Researcher: The target is an Hpt domain from Eubacteriales: MTLEQFYDTIGGDYKKTISRLSSEALVKKFVLKYADDRTCLELADAIESQDWSAAFRAAHTLKGIALNLGFDSLYTVSSELTEVLRGGRPLTDMSLWTAVDAGNANIVRAIGEIDA

The starting binder is a nanobody: QVQLQESGGGLVQAGGSLRLSCAASGNNYRFVFMGWYRQAPGKEREFVAGIFIDGSTLYADSVKGRFTISRDNAKNTVYLQMNSLKPEDTAVYYCAVLAINYLDSGELELYWGQGTQVTVSS

Predicted complex (target, then binder):
């Protein structure tokens, strides 16, 4: 798929991101680098071990990455998750985590389908 | 704020070489990407080459094998070695950096130099 089709698939904003970084090649390089990012794995591990401080830091980092790469759908759900975890508060409703996990999985899968 | 000091442009004959430099400065900034764009008369600004803080590089297809980018992280300085120059490389070359101010919300911003003229005669 093209980089534009990738952004459509993951619920992101291709045009805004290209405009901000002034290069499709640069955006593509950042997107490809995301597949090796461990932040969502760290978030999963923190939630599993009930380390809510670590979960907050990972969610906050993931939110920042999503903002910078124009991953609007992931940004929305990771922003909500960040707020419920703020101050190291326990996660009591797993629906936000499920949405973040699914959003990340969709992005990583879609990256593997971007034309070389 | 972020300040960029560019140098190294000029006039050169086809087949010649030039080396561009750009030093970035700014309190409380981390420069996650440094690179070069160019704009020829009547054309849109285009990406040329860039280097990430981890040392990985990116080149436009038109310059691969001829241009080499490097950076000195201690000096926050990026270098572009341009070899085998062609008349079609004639442009204003702009240093560009993506920077995060770690006192702010952390949105990446692209900062631009003033540009340096590179002219390649046939």

Where do they meet?

Modeller: On a mostly helical surface. Numbering each chain sequentially, binder Phe33, Phe52 and Leu58 gather around target Leu26, binder Asp54 pairs with target Lys33, and CDR3 reaches target Asn68. Every structure, gain, loss and neutral result here is computed, not measured.

Researcher: Does valine 32 to tyrosine, in CDR1, bind better or worse?

Modeller: Far better, by prediction, and it becomes the baseline. Valine has no stable contact, while the longer tyrosine grazes target Thr61. CDR3 also trades contacts, gaining target Phe56, Arg57 and Thr61, so the benefit may be partly indirect.

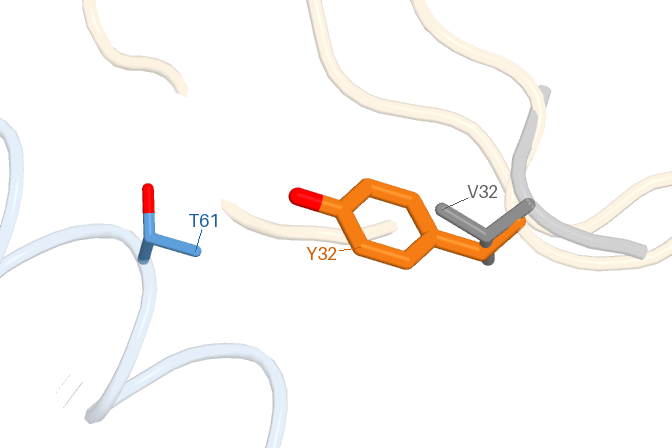
Valine 32 to tyrosine near target Thr61, with the old binder overlaid on the new pose: old side chain gray, new orange, target blue. Dashes in these pictures mark polar contacts in a single prediction; the discussion ignores those that don't recur across predictions.

Researcher: Should I worry about glutamate 107 to glycine, in CDR3?

Modeller: No, predicted binding hardly changes, and the baseline stays. Glutamate forms a salt bridge with target Lys63, whereas glycine only brushes target His60 and Gly64. That bridge seems dispensable.

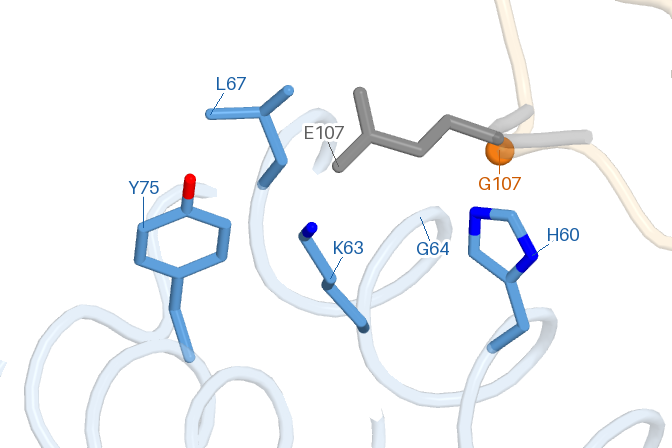
Glutamate 107 to glycine, with target His60, Lys63 and Gly64.

Researcher: What happens to affinity with aspartate 54 to valine, serine 56 to tyrosine, glycine 106 to arginine and leucine 108 to tryptophan?

Modeller: It is predicted to fall sharply, with no reliable pose. In the baseline, Asp54 and Ser56 bond to target Lys33, and Leu108 lies against target Gly64 and Ile65. Lost polar partners or added bulk could be responsible.

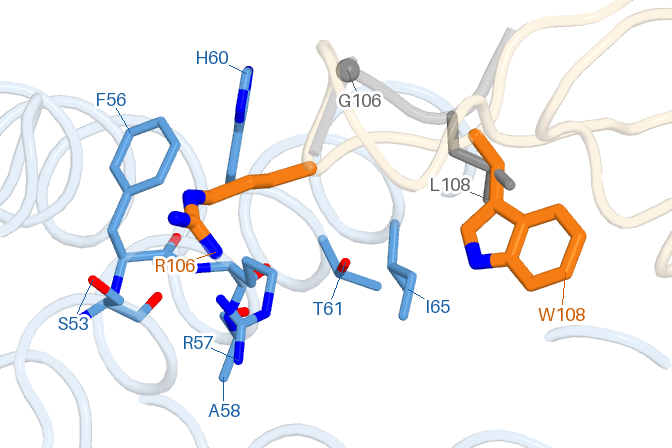
Leucine 108 to tryptophan and glycine 106 to arginine, overlaid on the earlier pose near target His60, Thr61 and Ile65.

Researcher: Is serine 105 to glycine with leucine 108 to phenylalanine better or worse?

Modeller: Neither, by prediction, so the baseline stands. Both CDR3 positions keep their backbone hydrogen bonds, and phenylalanine covers target Gly64 and Ile65 as leucine does. Glycine gives up serine's packing on target Phe56 and Arg57.

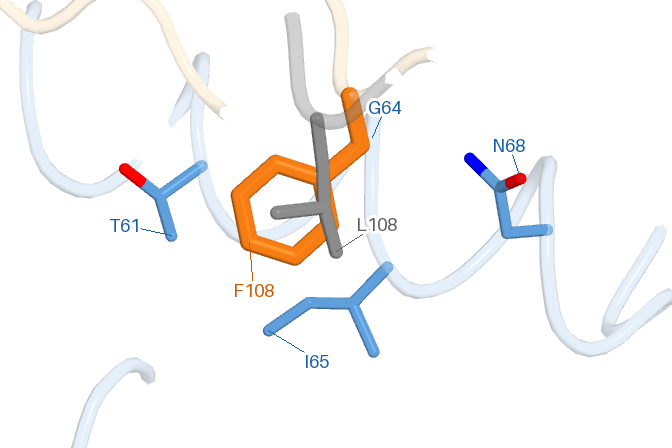
Leucine 108 to phenylalanine, with target Gly64, Ile65 and Asn68.

Researcher: Might phenylalanine 52 to tyrosine with serine 105 to glutamine wreck binding?

Modeller: Yes, it is predicted to worsen greatly, and no dependable pose emerges. Phe52, in CDR2, nestles among target Leu26, Lys29, Phe30 and Lys33. An added hydroxyl may be hard to bury there, though the glutamine could also contribute.

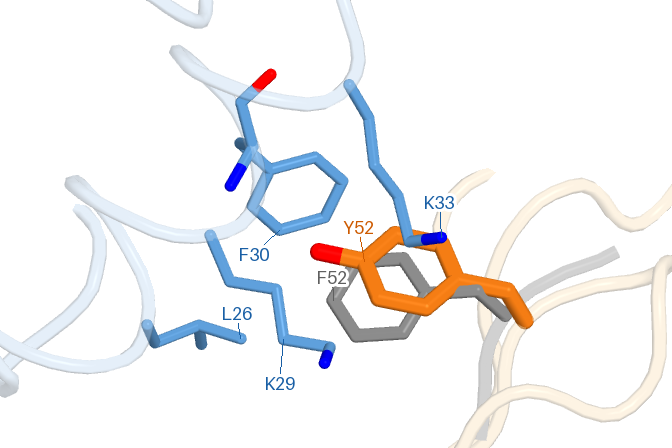
Phenylalanine 52 to tyrosine, overlaid on the earlier pose among target Leu26, Lys29, Phe30 and Lys33.

Researcher: What do threonine 57 to glutamate and isoleucine 100 to serine do to affinity?

Modeller: They lower it greatly in the prediction. Position 57 loses its backbone hydrogen bond to target Lys29, and the small, polar serine loses isoleucine's packing on target Thr61. Either swap could matter.

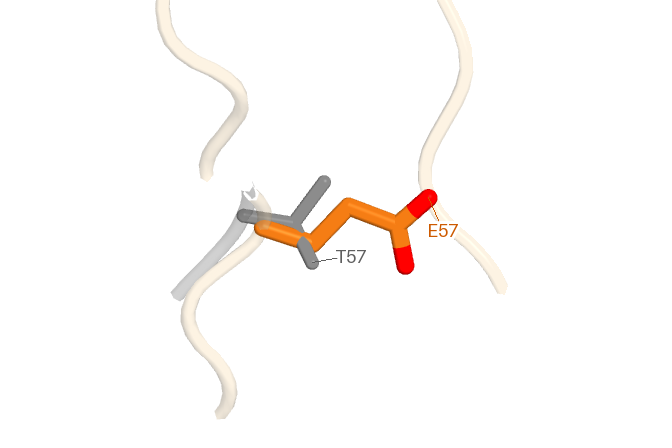
Threonine 57 to glutamate, with no target residue close enough to draw.

Researcher: Better or worse with phenylalanine 52 to glutamate, serine 56 to glutamate, threonine 57 to tryptophan and glutamate 107 to leucine?

Modeller: Predicted binding is far worse, and the binder cannot be placed with confidence. Replacing the ring beside target Leu26 and Phe30 with a charge is a plausible cause, but this design does not isolate it.

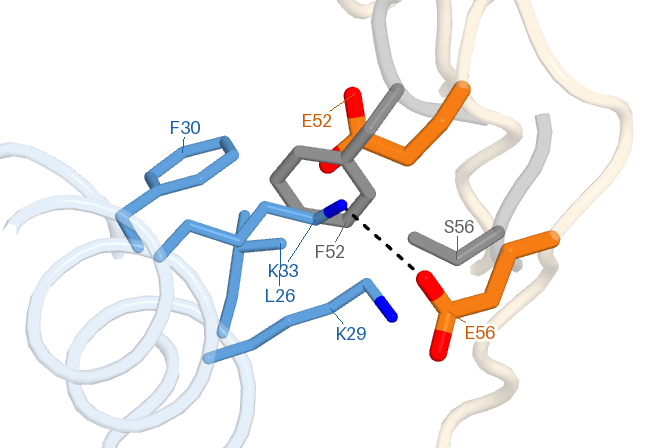
Phenylalanine 52 and serine 56 to glutamate, with target Leu26, Lys29, Phe30 and Lys33.

Researcher: Are isoleucine 53 to glycine and serine 105 to glutamate a risk?

Modeller: No, they are expected to enhance binding, and both enter the baseline. Position 53 has no stable contact either way, and Glu105 retains target Phe56 and His60. Binder Gly106 gains a backbone hydrogen bond to target Thr61 while the bridge to target Lys63 goes, suggesting CDR3 settles differently.

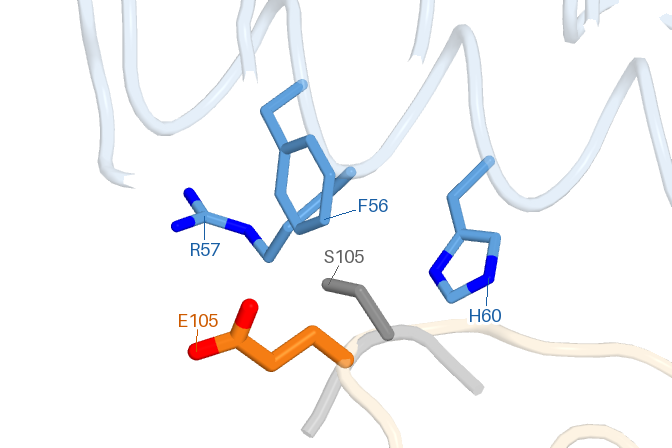
Serine 105 to glutamate, with target Phe56, Arg57 and His60.

Researcher: Tell me what leucine 98 to arginine does.

Modeller: It sharply lowers predicted affinity, leaving no trustworthy pose. This CDR3 leucine rests on target Phe30, a nonpolar spot that probably accommodates a long, charged side chain poorly.

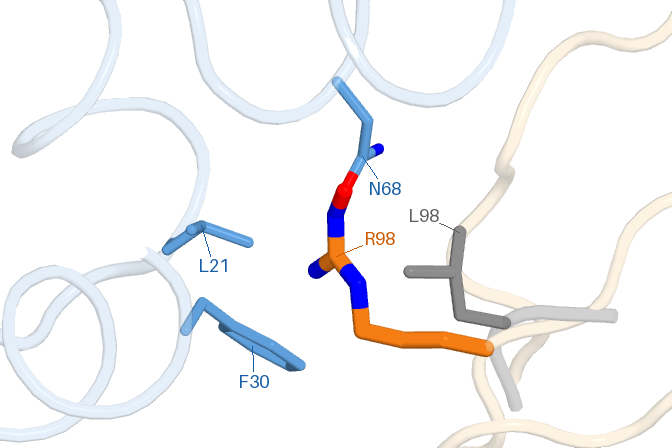
Leucine 98 to arginine, with target Leu21, Phe30 and Asn68.

Researcher: Would leucine 58 to tryptophan bind better or worse?

Modeller: Far worse, as modelled. This CDR2 leucine fits against target Ala25, Leu26 and Lys29, while tryptophan keeps only the lysine. Its ring seems too bulky for that stretch of helix.

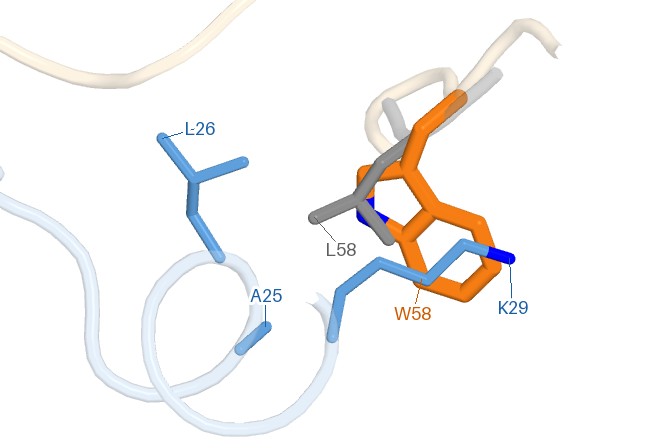
Leucine 58 to tryptophan, with target Ala25, Leu26 and Lys29.

Researcher: Should returning tyrosine 32 to valine worry me?

Modeller: Yes, predicted binding drops steeply, so tyrosine stays. In this baseline its ring meets target Phe30, which valine appears too short to reach.

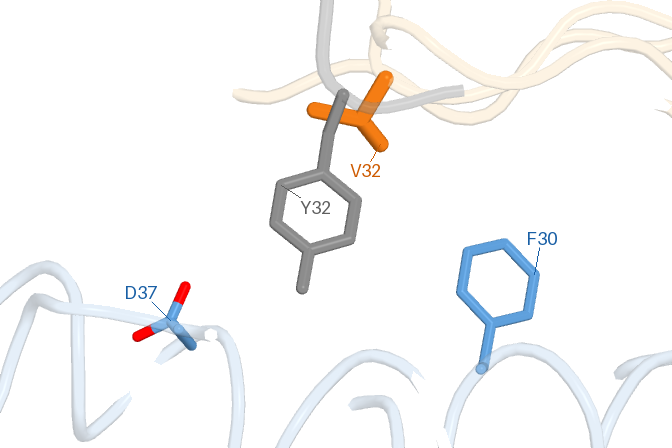
Tyrosine 32 to valine, with target Phe30 and Asp37.

Researcher: What do leucine 98 to methionine and glutamate 107 to glycine do?

Modeller: They raise predicted affinity and join the baseline. Flexible, nonpolar methionine keeps target Phe30 and adds target Asn68, while Gly107 makes a backbone hydrogen bond to target His60. Glycine alone is neutral on an earlier baseline, which hints at methionine without settling the credit.

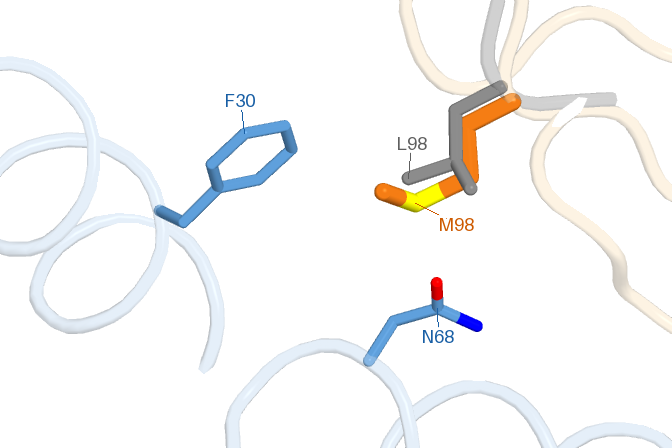
Leucine 98 to methionine, with target Phe30 and Asn68.

Researcher: Could serine 56 to aspartate with tyrosine 102 to arginine hurt?

Modeller: They seem to leave predicted binding alone, and the baseline holds. Serine's hydrogen bond to target Lys33 gives way to salt bridges with target Lys29 and Lys33. Position 102 has no lasting contact before or after.

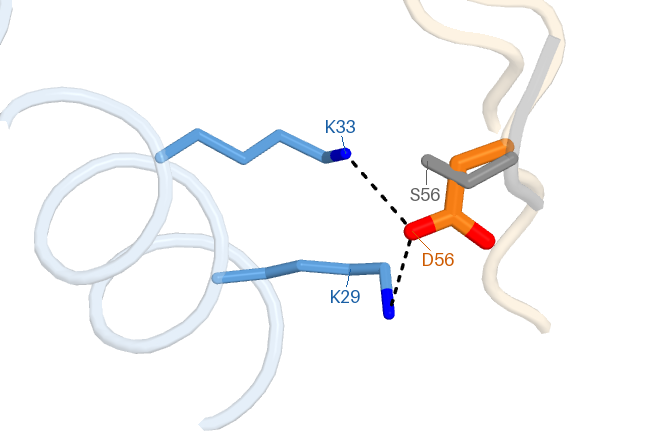
Serine 56 to aspartate, with target Lys29 and Lys33.

Researcher: What does serine 56 to aspartate do by itself?

Modeller: It leaves computed affinity about unchanged, so the baseline stays. The same bridges form, but the cost of stripping water from the charges may cancel their attraction.

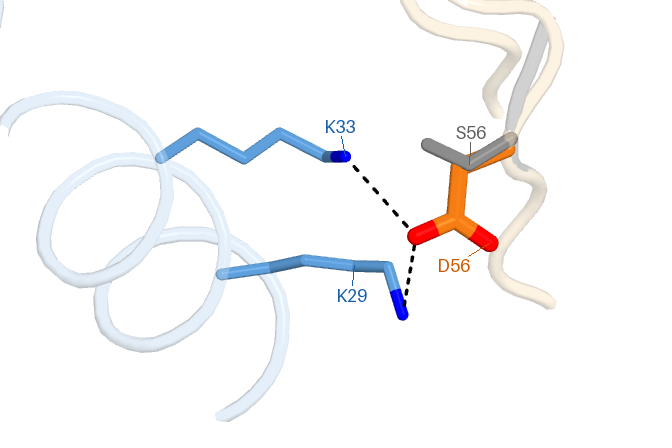
Serine 56 to aspartate beside target Lys29 and Lys33.

Researcher: Better or worse with asparagine 28 to isoleucine, tyrosine 29 to aspartate, serine 56 to aspartate and tyrosine 102 to arginine?

Modeller: Better, by prediction, and all four carry forward. The latter two are neutral together, so adding the CDR1 pair seems to make the difference. Neither of those positions steadily touches the target before or after, so contacts don't explain the gain.

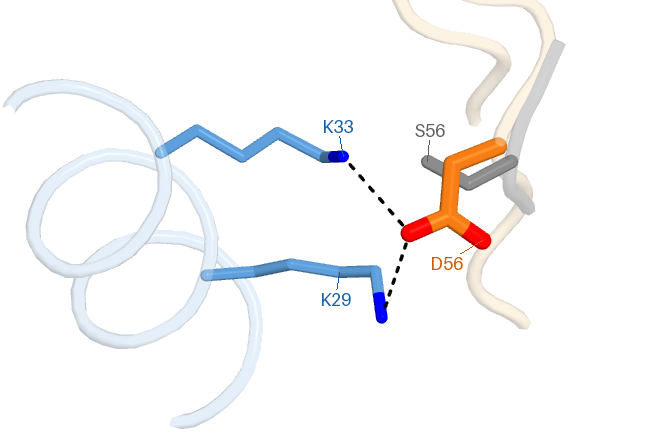
Serine 56 to aspartate, shown with target Lys29 and Lys33.

Researcher: Should I be wary of glutamate 105 to phenylalanine with glycine 106 to tryptophan?

Modeller: No, modelled binding is similar, and the baseline remains. Tryptophan takes over the packing on target Arg57, and backbone bonds from these positions to target His60 and Thr61 persist, perhaps explaining the tolerance.

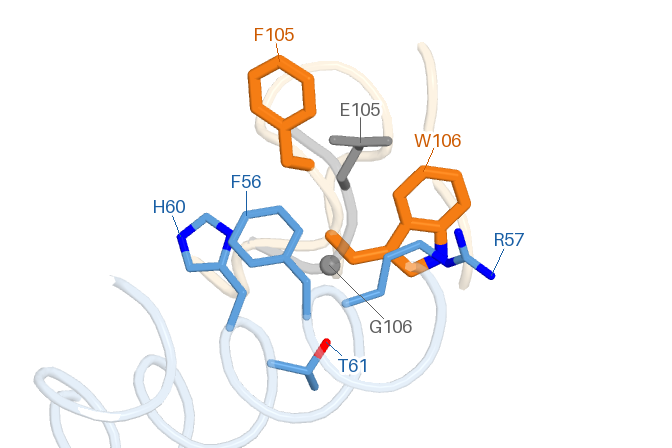
Glutamate 105 to phenylalanine and glycine 106 to tryptophan, with target Phe56, Arg57, His60 and Thr61.

Researcher: What is the effect of aspartate 54 to glycine, leucine 58 to lysine, glycine 107 to glutamate and leucine 108 to isoleucine?

Modeller: Predicted affinity falls. Lys58 and Ile108 keep the leucines' partners, but position 54 loses its salt bridge to target Lys33, and 107 its backbone bond to target His60. Either loss might contribute.

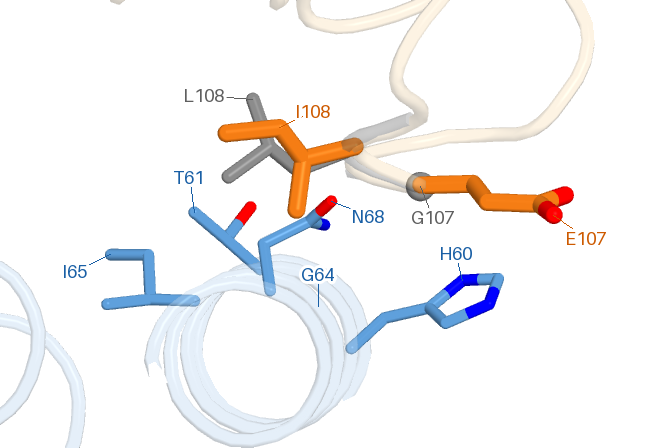
Leucine 108 to isoleucine and glycine 107 to glutamate, with target His60, Gly64 and Ile65.

Researcher: Is leucine 108 to aspartate better or worse?

Modeller: Far worse in the prediction. Aspartate leaves target Gly64 and Ile65 for a salt bridge with target Arg20, and binder Glu105 loses its packing. The charge pair apparently cannot replace the nonpolar fit.

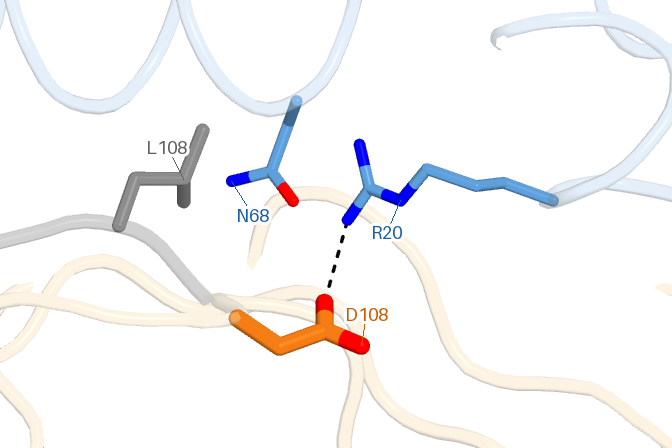
Leucine 108 to aspartate near target Arg20 and Asn68, with the old binder overlaid on the new pose.

Researcher: Which design is best overall?

Modeller: The one carrying Ile28, Asp29, Tyr32, Gly53, Asp56, Met98, Arg102, Glu105 and Gly107. It has a confidently modelled interface and is predicted to bind far better than the start: QVQLQESGGGLVQAGGSLRLSCAASGNIDRFYFMGWYRQAPGKEREFVAGIFGDGDTLYADSVKGRFTISRDNAKNTVYLQMNSLKPEDTAVYYCAVMAINRLDEGGLELYWGQGTQVTVSS

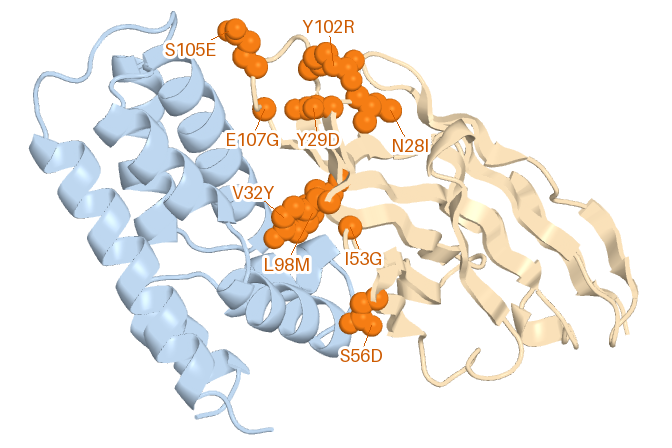
The final complex, target pale blue and binder pale orange, with side chains changed from the start as orange spheres.

Researcher: What does this target want from a binder?

Modeller: The predictions favor well-fitted nonpolar side chains around target Leu26 and Phe30: phenylalanine at binder positions 33 and 52, leucine at 58, and methionine or leucine at 98. They also favor tyrosine over valine at 32, and a hydrophobic residue at 108 against target Gly64 and Ile65.

Binder Asp54 suits target Lys33, though extra salt bridges from 56 bring no clear gain alone. Binder positions 104 to 107 hold target His60 and Thr61 through the backbone, and 105 to 107 accept some side-chain variety. The predictions argue against arginine at 98, aspartate at 108, tryptophan at 58 and, less certainly, replacing binder Phe52 or Ile100.